Substitutions in a nanobody directed at a copper-exporting ATPase

The target was copper-exporting P-type ATPase A from Bacteroidota, represented by a sequence that may cover only one domain. The site lay mainly on its strands, with contributions from a loop and a helix. All structures and binding outcomes described here were computed, and none came from an assay.

Target sequence: MKIKYLISIITLLTLSCTLQAQQSEIQDKKNKSETIIIQTNGHCETCKNKIENELAFEKGIKDVVYDLSTSKVKVVYNPKKTNPDQIRRFIAKLGYDADDIKANNNHQTECKKNK

Starting nanobody sequence: EVQLLESGGGLVQAGDSLRLSCAASGRTYSILAMGWFRQAPGKEREFVAAIDSFNDKLYYADSVKGRFTISRDNAKNTVYLQMNSLKPEDTAIYYCAAAVATVEVDPLNENDYNYWGQGTQVTVSS

Backbone model:
């Protein structure tokens, strides 16, 4: 293989490795995530849907999963855009207790006791 | 930010039962999983049992299935390990561990746990 082809192959290989490393670093910064579990007092499917649907559109929220059996919500978020206290306060504005933060209003009208 | 306090260890005879407790304090709302690990003399630390803090799913090592039960009291932020039918090979230091503020947790992988108790000795004589 002539020196010109060898240099060209080495340059292409090093550029590809540099781009992959740089893309990985950028992806890590963009995808920085933390997870928190918040205890709520919602007990019905309506509560699950409201919390999941409303919280999912808040700044910095990447994923929301609500577990009906424990009344907990698992939230994946970007800590540079939001924080646990902001997430809890938003849930409280929706009408649900969020850990030690009490609801701003009562969600009972949305979630009738099922007997 | 999370503190773990184990209790309940001791010396027992083979076939006896023992209940370990692990009380969590601090930022307990950030705990994604809690687990028990053990280390016998001259051996590497090994997984025993864990509970997922979100959905309460339980995990057990094959060596303890059917004999040990992990449970949680959410009001007290406390996890228990009920150990029945104890054998001399269960002799170890038992560690409570918590996984906090990670994206996803493999409850079986000790490297995903970033808070650890000091350990409590369980000795099972024949």
């Amino acid at each position: 293989m002539k020196i010109k082809y060898l240099i060209s192959i080495i340059t292409l290989l090093t550029l590809s490795c540099t781009l992959q490393a740089q893309q990985s670093e950028i992806q890590d910064k963009k995808n920085k995530s933390e997870t928190i579990i918040i205890q709520t007092n919602g007990h019905c499917e309506t509560c699950k849907n409201k919390i999941e649907n409303e919280l999912a559109f808040e700044k910095g929220i990447k994923d929301v999963v609500y577990d009906l059996s424990t009344s907990k919500v698992k939230v994946v978020y970007n800590p540079k855009k939001t924080n646990p206290d902001q997430i809890r306060r938003f849930i409280a504005k929706l009408g649900y207790d969020a850990d030690d933060i009490k609801a701003n209003n009562n969600h009972q009208t949305e979630c009738k006791k099922n007997k | 930010e999370v503190q773990l306090l184990e209790s309940g260890g001791g010396l027992v005879q083979a076939g006896d039962s023992l209940r370990l407790s692990c009380a969590a304090s601090g930022r307990t709302y950030s705990i994604l999983a809690m687990g028990w690990f053990r280390q016998a003399p001259g051996k590497e630390r090994e997984f025993v049992a864990a509970i997922d803090s979100f959905n309460d799913k339980l995990y057990y090592a094959d060596s303890v299935k059917g004999r040990f039960t992990i449970s949680r009291d959410n009001a007290k932020n406390t996890v228990y390990l009920q150990m029945n039918s104890l054998k001399p090979e269960d002799t170890a230091i038992y560690y409570c561990a918590a996984a906090v503020a990670t994206v996803e947790v493999d409850p079986l992988n000790e490297n995903d746990y970033n808070y650890w108790g000091q350990g409590t000795q369980v000795t099972v004589s024949s």

Residues were numbered sequentially along each chain, without an antibody scheme. In the starting model, the nanobody's CDR1 lay against target Thr35, Ile36 and Ile37, CDR2 reached the strands around Asp67 and Lys72, and CDR3 met Ser33 and Thr35. Each trial altered the best nanobody so far, called the working design, and was compared with it.

With Tyr29→Phe/Thr102→Asp in place, predicted binding fell. In CDR1, Phe29 kept tyrosine's contact with target Ile36 and added one with Pro84 and a backbone hydrogen bond to Ile37. In CDR3, Asp102 rested against target Ser33 but lost threonine's backbone hydrogen bond to Thr35, a loss that may have outweighed the gains.

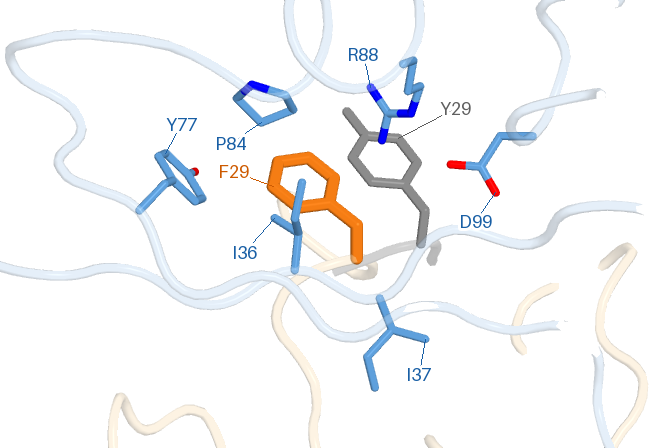
Tyr29→Phe near Ile36, Ile37 and Pro84, with the old side chain gray, the new one orange and target residues blue. Dashes in these pictures mark polar contacts in a single prediction; the description keeps to bonds found in a majority of the models.

The predicted effect of Tyr29→Asp/Ala101→Gly was an improvement, and both were kept. Asp29 retained the contact with target Ile36, bonded to the Ile37 backbone and formed a salt bridge with Arg88, despite the like charge of target Asp99 nearby. Gly101 in CDR3 gave up alanine's marginal contact with Thr35. The salt bridge plausibly helped, although neither substitution was tried alone.

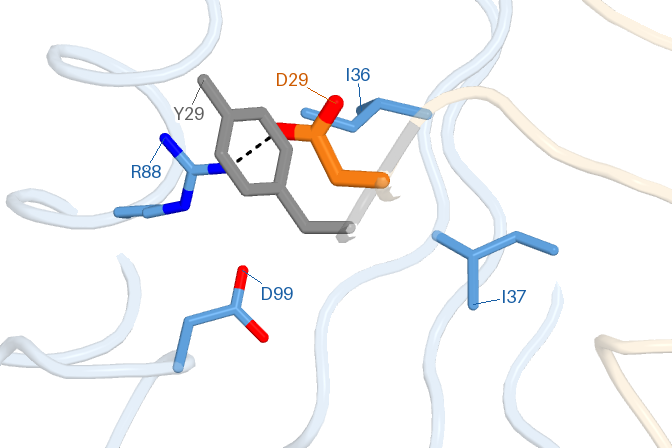
Tyr29→Asp beside target Ile36, Ile37, Arg88 and Asp99.

The Ser30→Ala/Phe54→Asp variant was predicted to be a far weaker binder, and no reliable complex emerged. Ser30 in CDR1 had only grazed target Thr35. Phe54 in CDR2, however, had packed against Ile37, Val65, Tyr66, Asp67, Lys72, Val73 and Lys74, with a backbone hydrogen bond to Thr70. A short carboxylate would probably cover this largely nonpolar surface poorly.

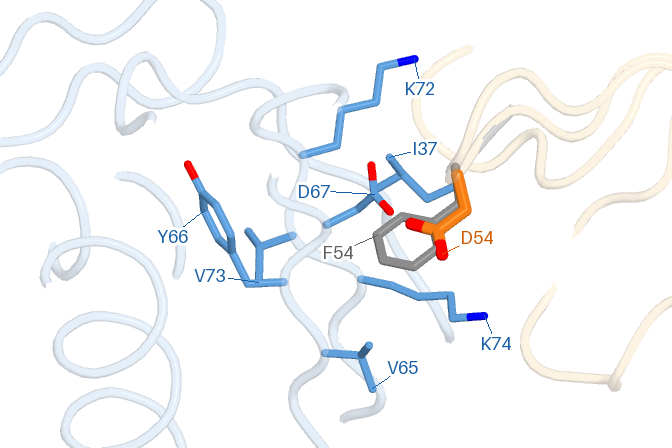
Phe54→Asp laid onto the earlier pose, among target Ile37, Val65, Asp67 and Lys74.

The Phe54→His change seemed to hurt predicted binding severely, again leaving the pose uncertain. This single substitution isolated the position. Histidine is aromatic but smaller and more polar, which suggested that a ring alone was insufficient against target Ile37 and Val65.

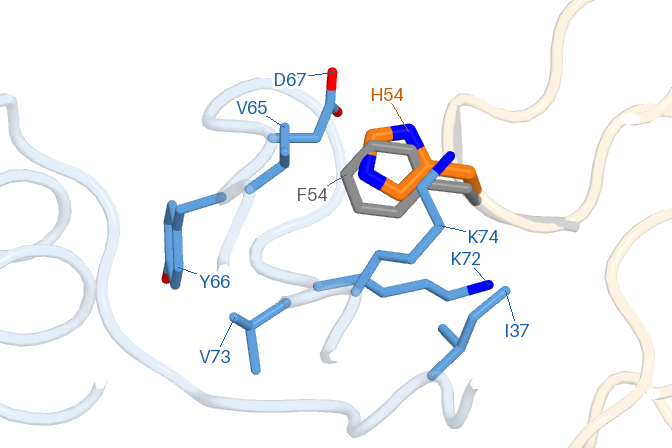
Phe54→His laid onto the earlier pose, among target Ile37, Val65 and Val73.

In the Ser53→Asn/Phe54→Thr variant, modelled recognition of the target was far poorer, with no dependable placement. Ser53 in CDR2 had made a backbone hydrogen bond to target Lys72. Threonine's small, branched side chain was unlikely to replace the neighbouring phenyl ring, so the result said little about asparagine.

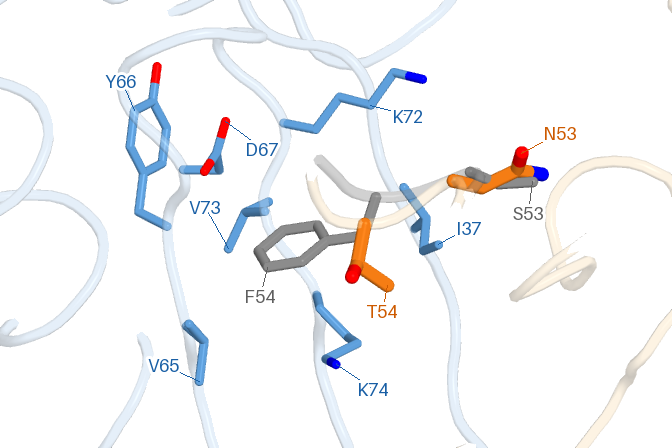
Ser53→Asn/Phe54→Thr laid onto the earlier pose, near target Ile37, Val65 and Lys72.

For Asp29→Arg/Thr102→Glu, computed binding was impaired. Arg29 kept the contacts with target Ile36 and Ile37 and formed salt bridges with Asp99 and Asp100, but put a positive charge beside Arg88, aspartate's former partner. Glu102, like threonine, merely brushed Thr35. Either repulsion from Arg88 or the new acid in CDR3 could have been responsible.

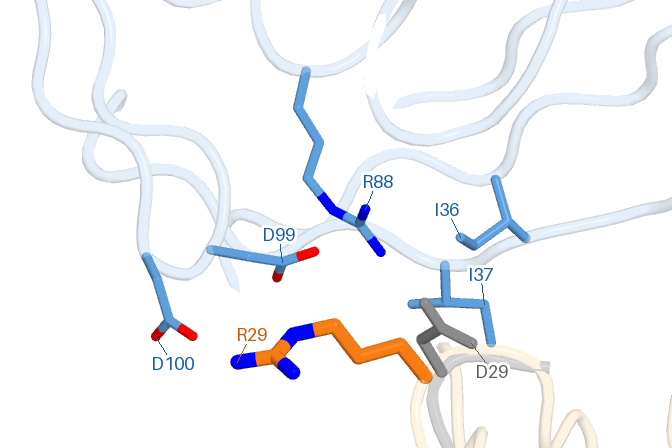
Asp29→Arg near target Arg88, Asp99 and Asp100.

With Ala99→Gly in the nanobody's CDR3, predicted binding rose, and the substitution was retained. Neither residue touched the target steadily, so contacts did not explain the gain. Glycine's greater backbone freedom may have let the loop settle more favourably.

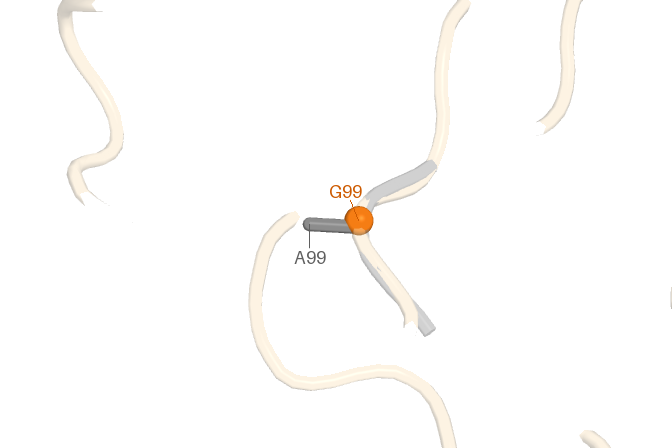
Ala99→Gly with the old binder laid onto the new pose and no target residue close enough to draw.

The effect of Ser30→Gln/Val103→Pro on modelled binding was an improvement, and both entered the working design. The outgoing residues had only skimmed target Thr35. The longer Gln30 hydrogen-bonded to Glu34, while Pro103 in CDR3 packed against Val76 and made a backbone hydrogen bond to Lys74. Together these apparently outweighed the loss of nanobody Thr102's backbone bond to Thr35, perhaps helped by proline's rigidity.

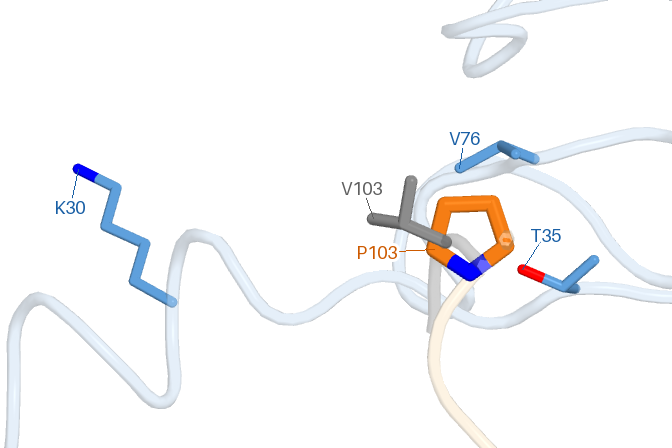
Val103→Pro near target Lys30, Thr35 and Val76.

As a variant of the working design, Arg27→Val/Pro103→Asn was a much weaker predicted binder and could not be placed reliably. Arg27 in CDR1 had lightly touched target Glu34, Ile36, Tyr77 and Pro84, and valine lacked its reach and charge. Asparagine removed the ring that had rested on Val76. Either loss might have mattered.

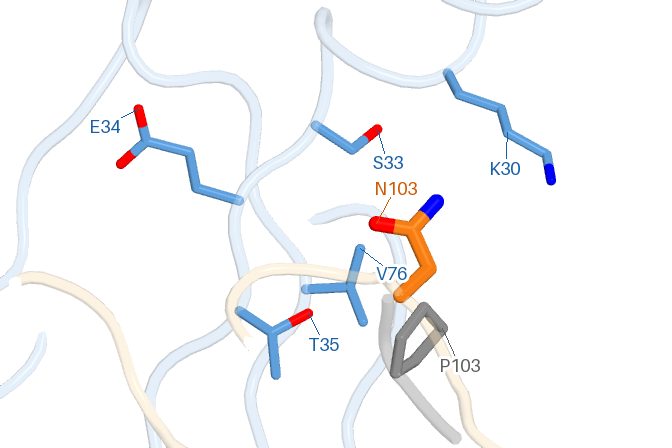
Pro103→Asn near target Glu34, Thr35 and Val76.

The Ser53→Trp/Phe54→Leu change seemed to hurt greatly in the prediction, which yielded no trustworthy pose. Leucine preserved hydrophobicity but not the flat face that had met target Ile37 and the neighbouring strands. Tryptophan may also have crowded Lys72, the backbone partner of Ser53.

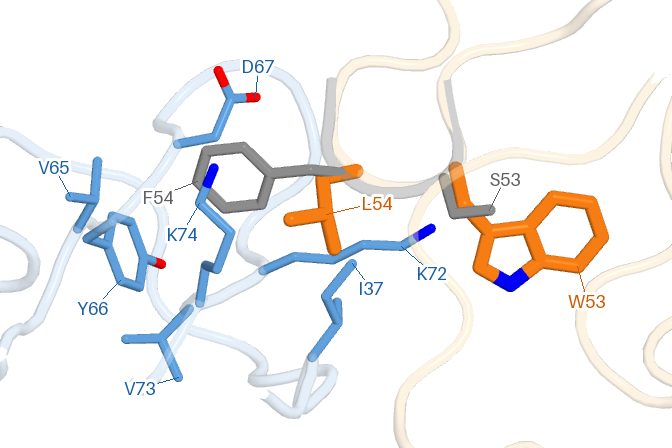
Ser53→Trp/Phe54→Leu laid onto the earlier pose, near target Ile37, Lys72 and Lys74.

In the Leu32→His/Phe54→Tyr variant, predicted recognition was far poorer and the binding mode unresolved. Leu32 in CDR1 had packed against target Thr35 and Ile37, where a polar ring might fit badly. Tyrosine added only a hydroxyl at position 54, but its effect could not be separated from that of histidine.

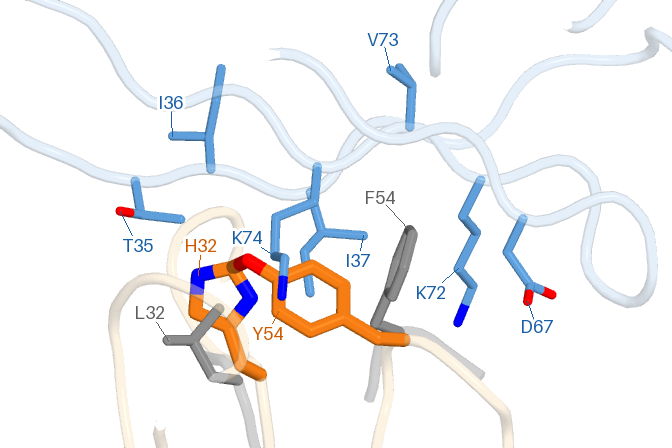
Leu32→His/Phe54→Tyr laid onto the earlier pose, near target Thr35, Ile37 and Lys74.

With Arg27→Phe/Asp29→Thr, computed binding was heavily impaired, and no convincing complex formed. Threonine could not reproduce aspartate's salt bridge to target Arg88, and phenylalanine removed the positive charge near Glu34. This second setback on replacing Arg27 hinted that it mattered more than its light contacts implied.

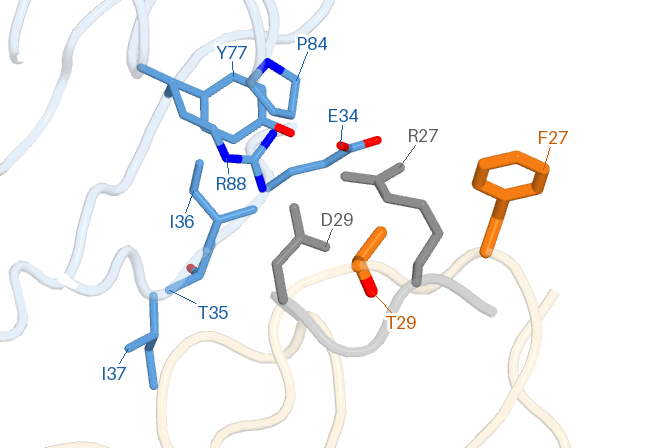
Arg27→Phe/Asp29→Thr laid onto the earlier pose, near target Glu34, Tyr77 and Arg88.

With Asp29→Glu/Asn55→Thr in place, predicted binding rose, and both were carried forward. Glu29 kept the backbone bond to target Ile37 and packed against Ile36, a contact Asp29 had by then lost. The Arg88 salt bridge disappeared, so it was evidently dispensable. Thr55 in CDR2, like asparagine, only grazed Asp67, Ser69 and Thr70. Nanobody Arg27 also gained a hydrogen bond to target Tyr77, which may have contributed.

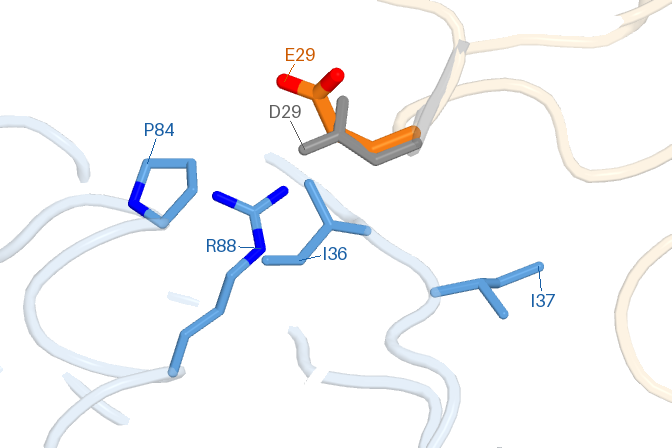
Asp29→Glu beside target Ile36, Ile37 and Arg88.

The effect of Thr55→Ser/Asp56→Arg on predicted binding was a large reduction, with no well-defined pose. Thr55 had made little contact, whereas Asp56 in CDR2 had rested on target Thr70 and formed a salt bridge with Lys72. Charge reversal was the likelier cause, especially as the nanobody's framework Arg72 already lay near that lysine.

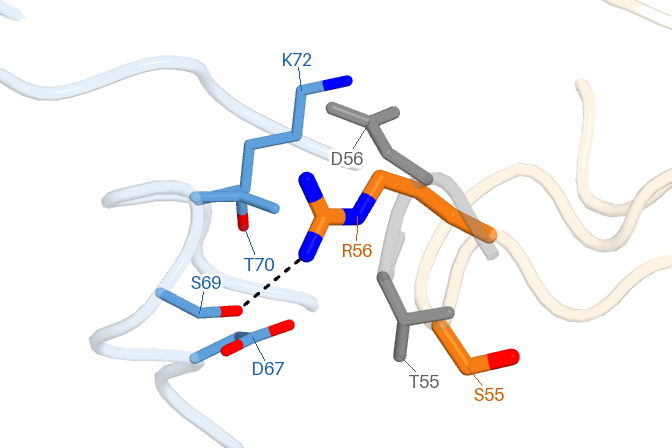
Thr55→Ser/Asp56→Arg near target Asp67, Thr70 and Lys72.

The Leu32→Phe variant was predicted to be a far weaker binder. Phenylalanine still packed against target Thr35 and Ile37, but nanobody Phe54 lost its contact with Tyr66, and Pro103 lost both Lys74 and Val76. The larger ring probably pushed the neighbouring loops out of position.

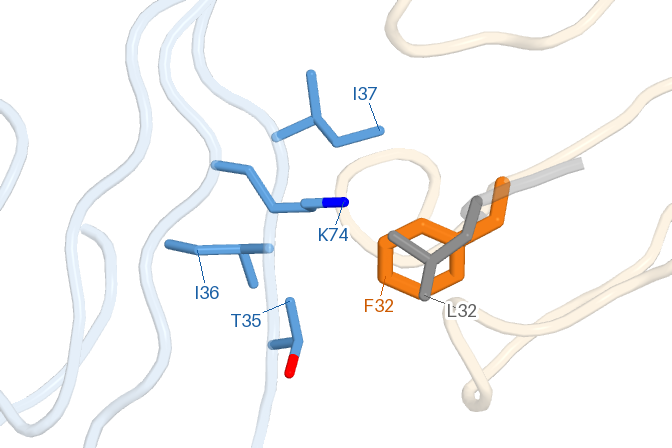
Leu32→Phe beside target Thr35, Ile37 and Lys74.

The Glu29→Tyr change seemed to do little to predicted binding, and glutamate stayed. Tyrosine kept the contacts with target Ile36 and Ile37 and added Pro84, while nanobody Thr102 gained packing against Ser33 and a hydrogen bond to Thr35. The Arg27 bond to target Tyr77 and the Pro103 contact with Val76 were lost, apparently balancing these gains.

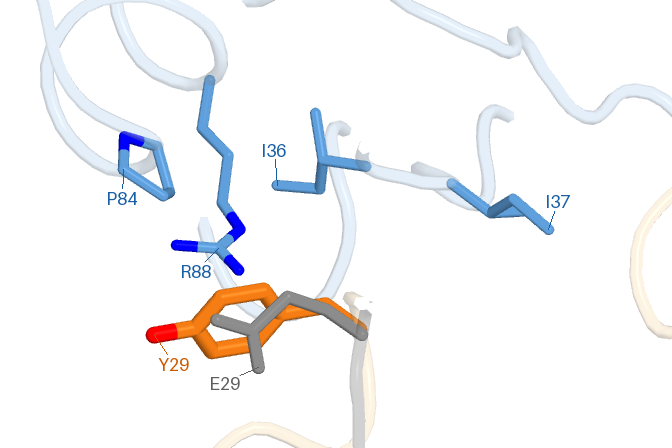
Glu29→Tyr beside target Ile36, Pro84 and Arg88.

The best design overall carried Tyr29→Glu/Ser30→Gln/Asn55→Thr/Ala99→Gly/Ala101→Gly/Val103→Pro. It was predicted to bind far better than the starting nanobody, through a confidently modelled interface.

Final nanobody sequence: EVQLLESGGGLVQAGDSLRLSCAASGRTEQILAMGWFRQAPGKEREFVAAIDSFTDKLYYADSVKGRFTISRDNAKNTVYLQMNSLKPEDTAIYYCAAGVGTPEVDPLNENDYNYWGQGTQVTVSS

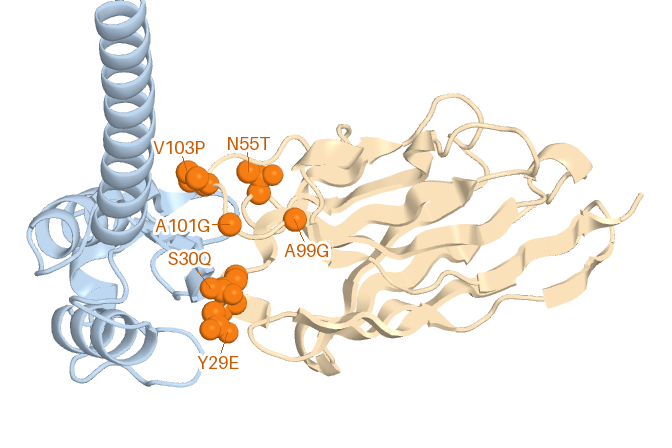
The final complex, with the target pale blue, the nanobody pale orange and side chains that differ from the start as orange spheres.

Taken together, the predictions favoured a binder built around Phe54, spanning target Ile37 and the strands from Val65 to Lys74, and Leu32, fitted against Thr35 and Ile37. Around this core they favoured Asp56 opposite target Lys72, Ser53 with its backbone bond to the same lysine, and Arg27 paired with Glu34 and hydrogen-bonded to Tyr77. Gln30 reaching target Glu34 and Pro103 resting on Val76 completed the interface, although support for these peripheral residues came from paired substitutions. Glycine was preferred to alanine at nanobody position 99. Position 29 accepted an acid or tyrosine, with the Ile36 contact and Ile37 backbone bond apparently mattering more than charge. The clearest changes to avoid were replacing Phe54 and enlarging Leu32. With less certainty, the predictions also argued against removing Arg27 or Pro103, and against placing a positive charge at position 29 or 56 or an acid at position 102.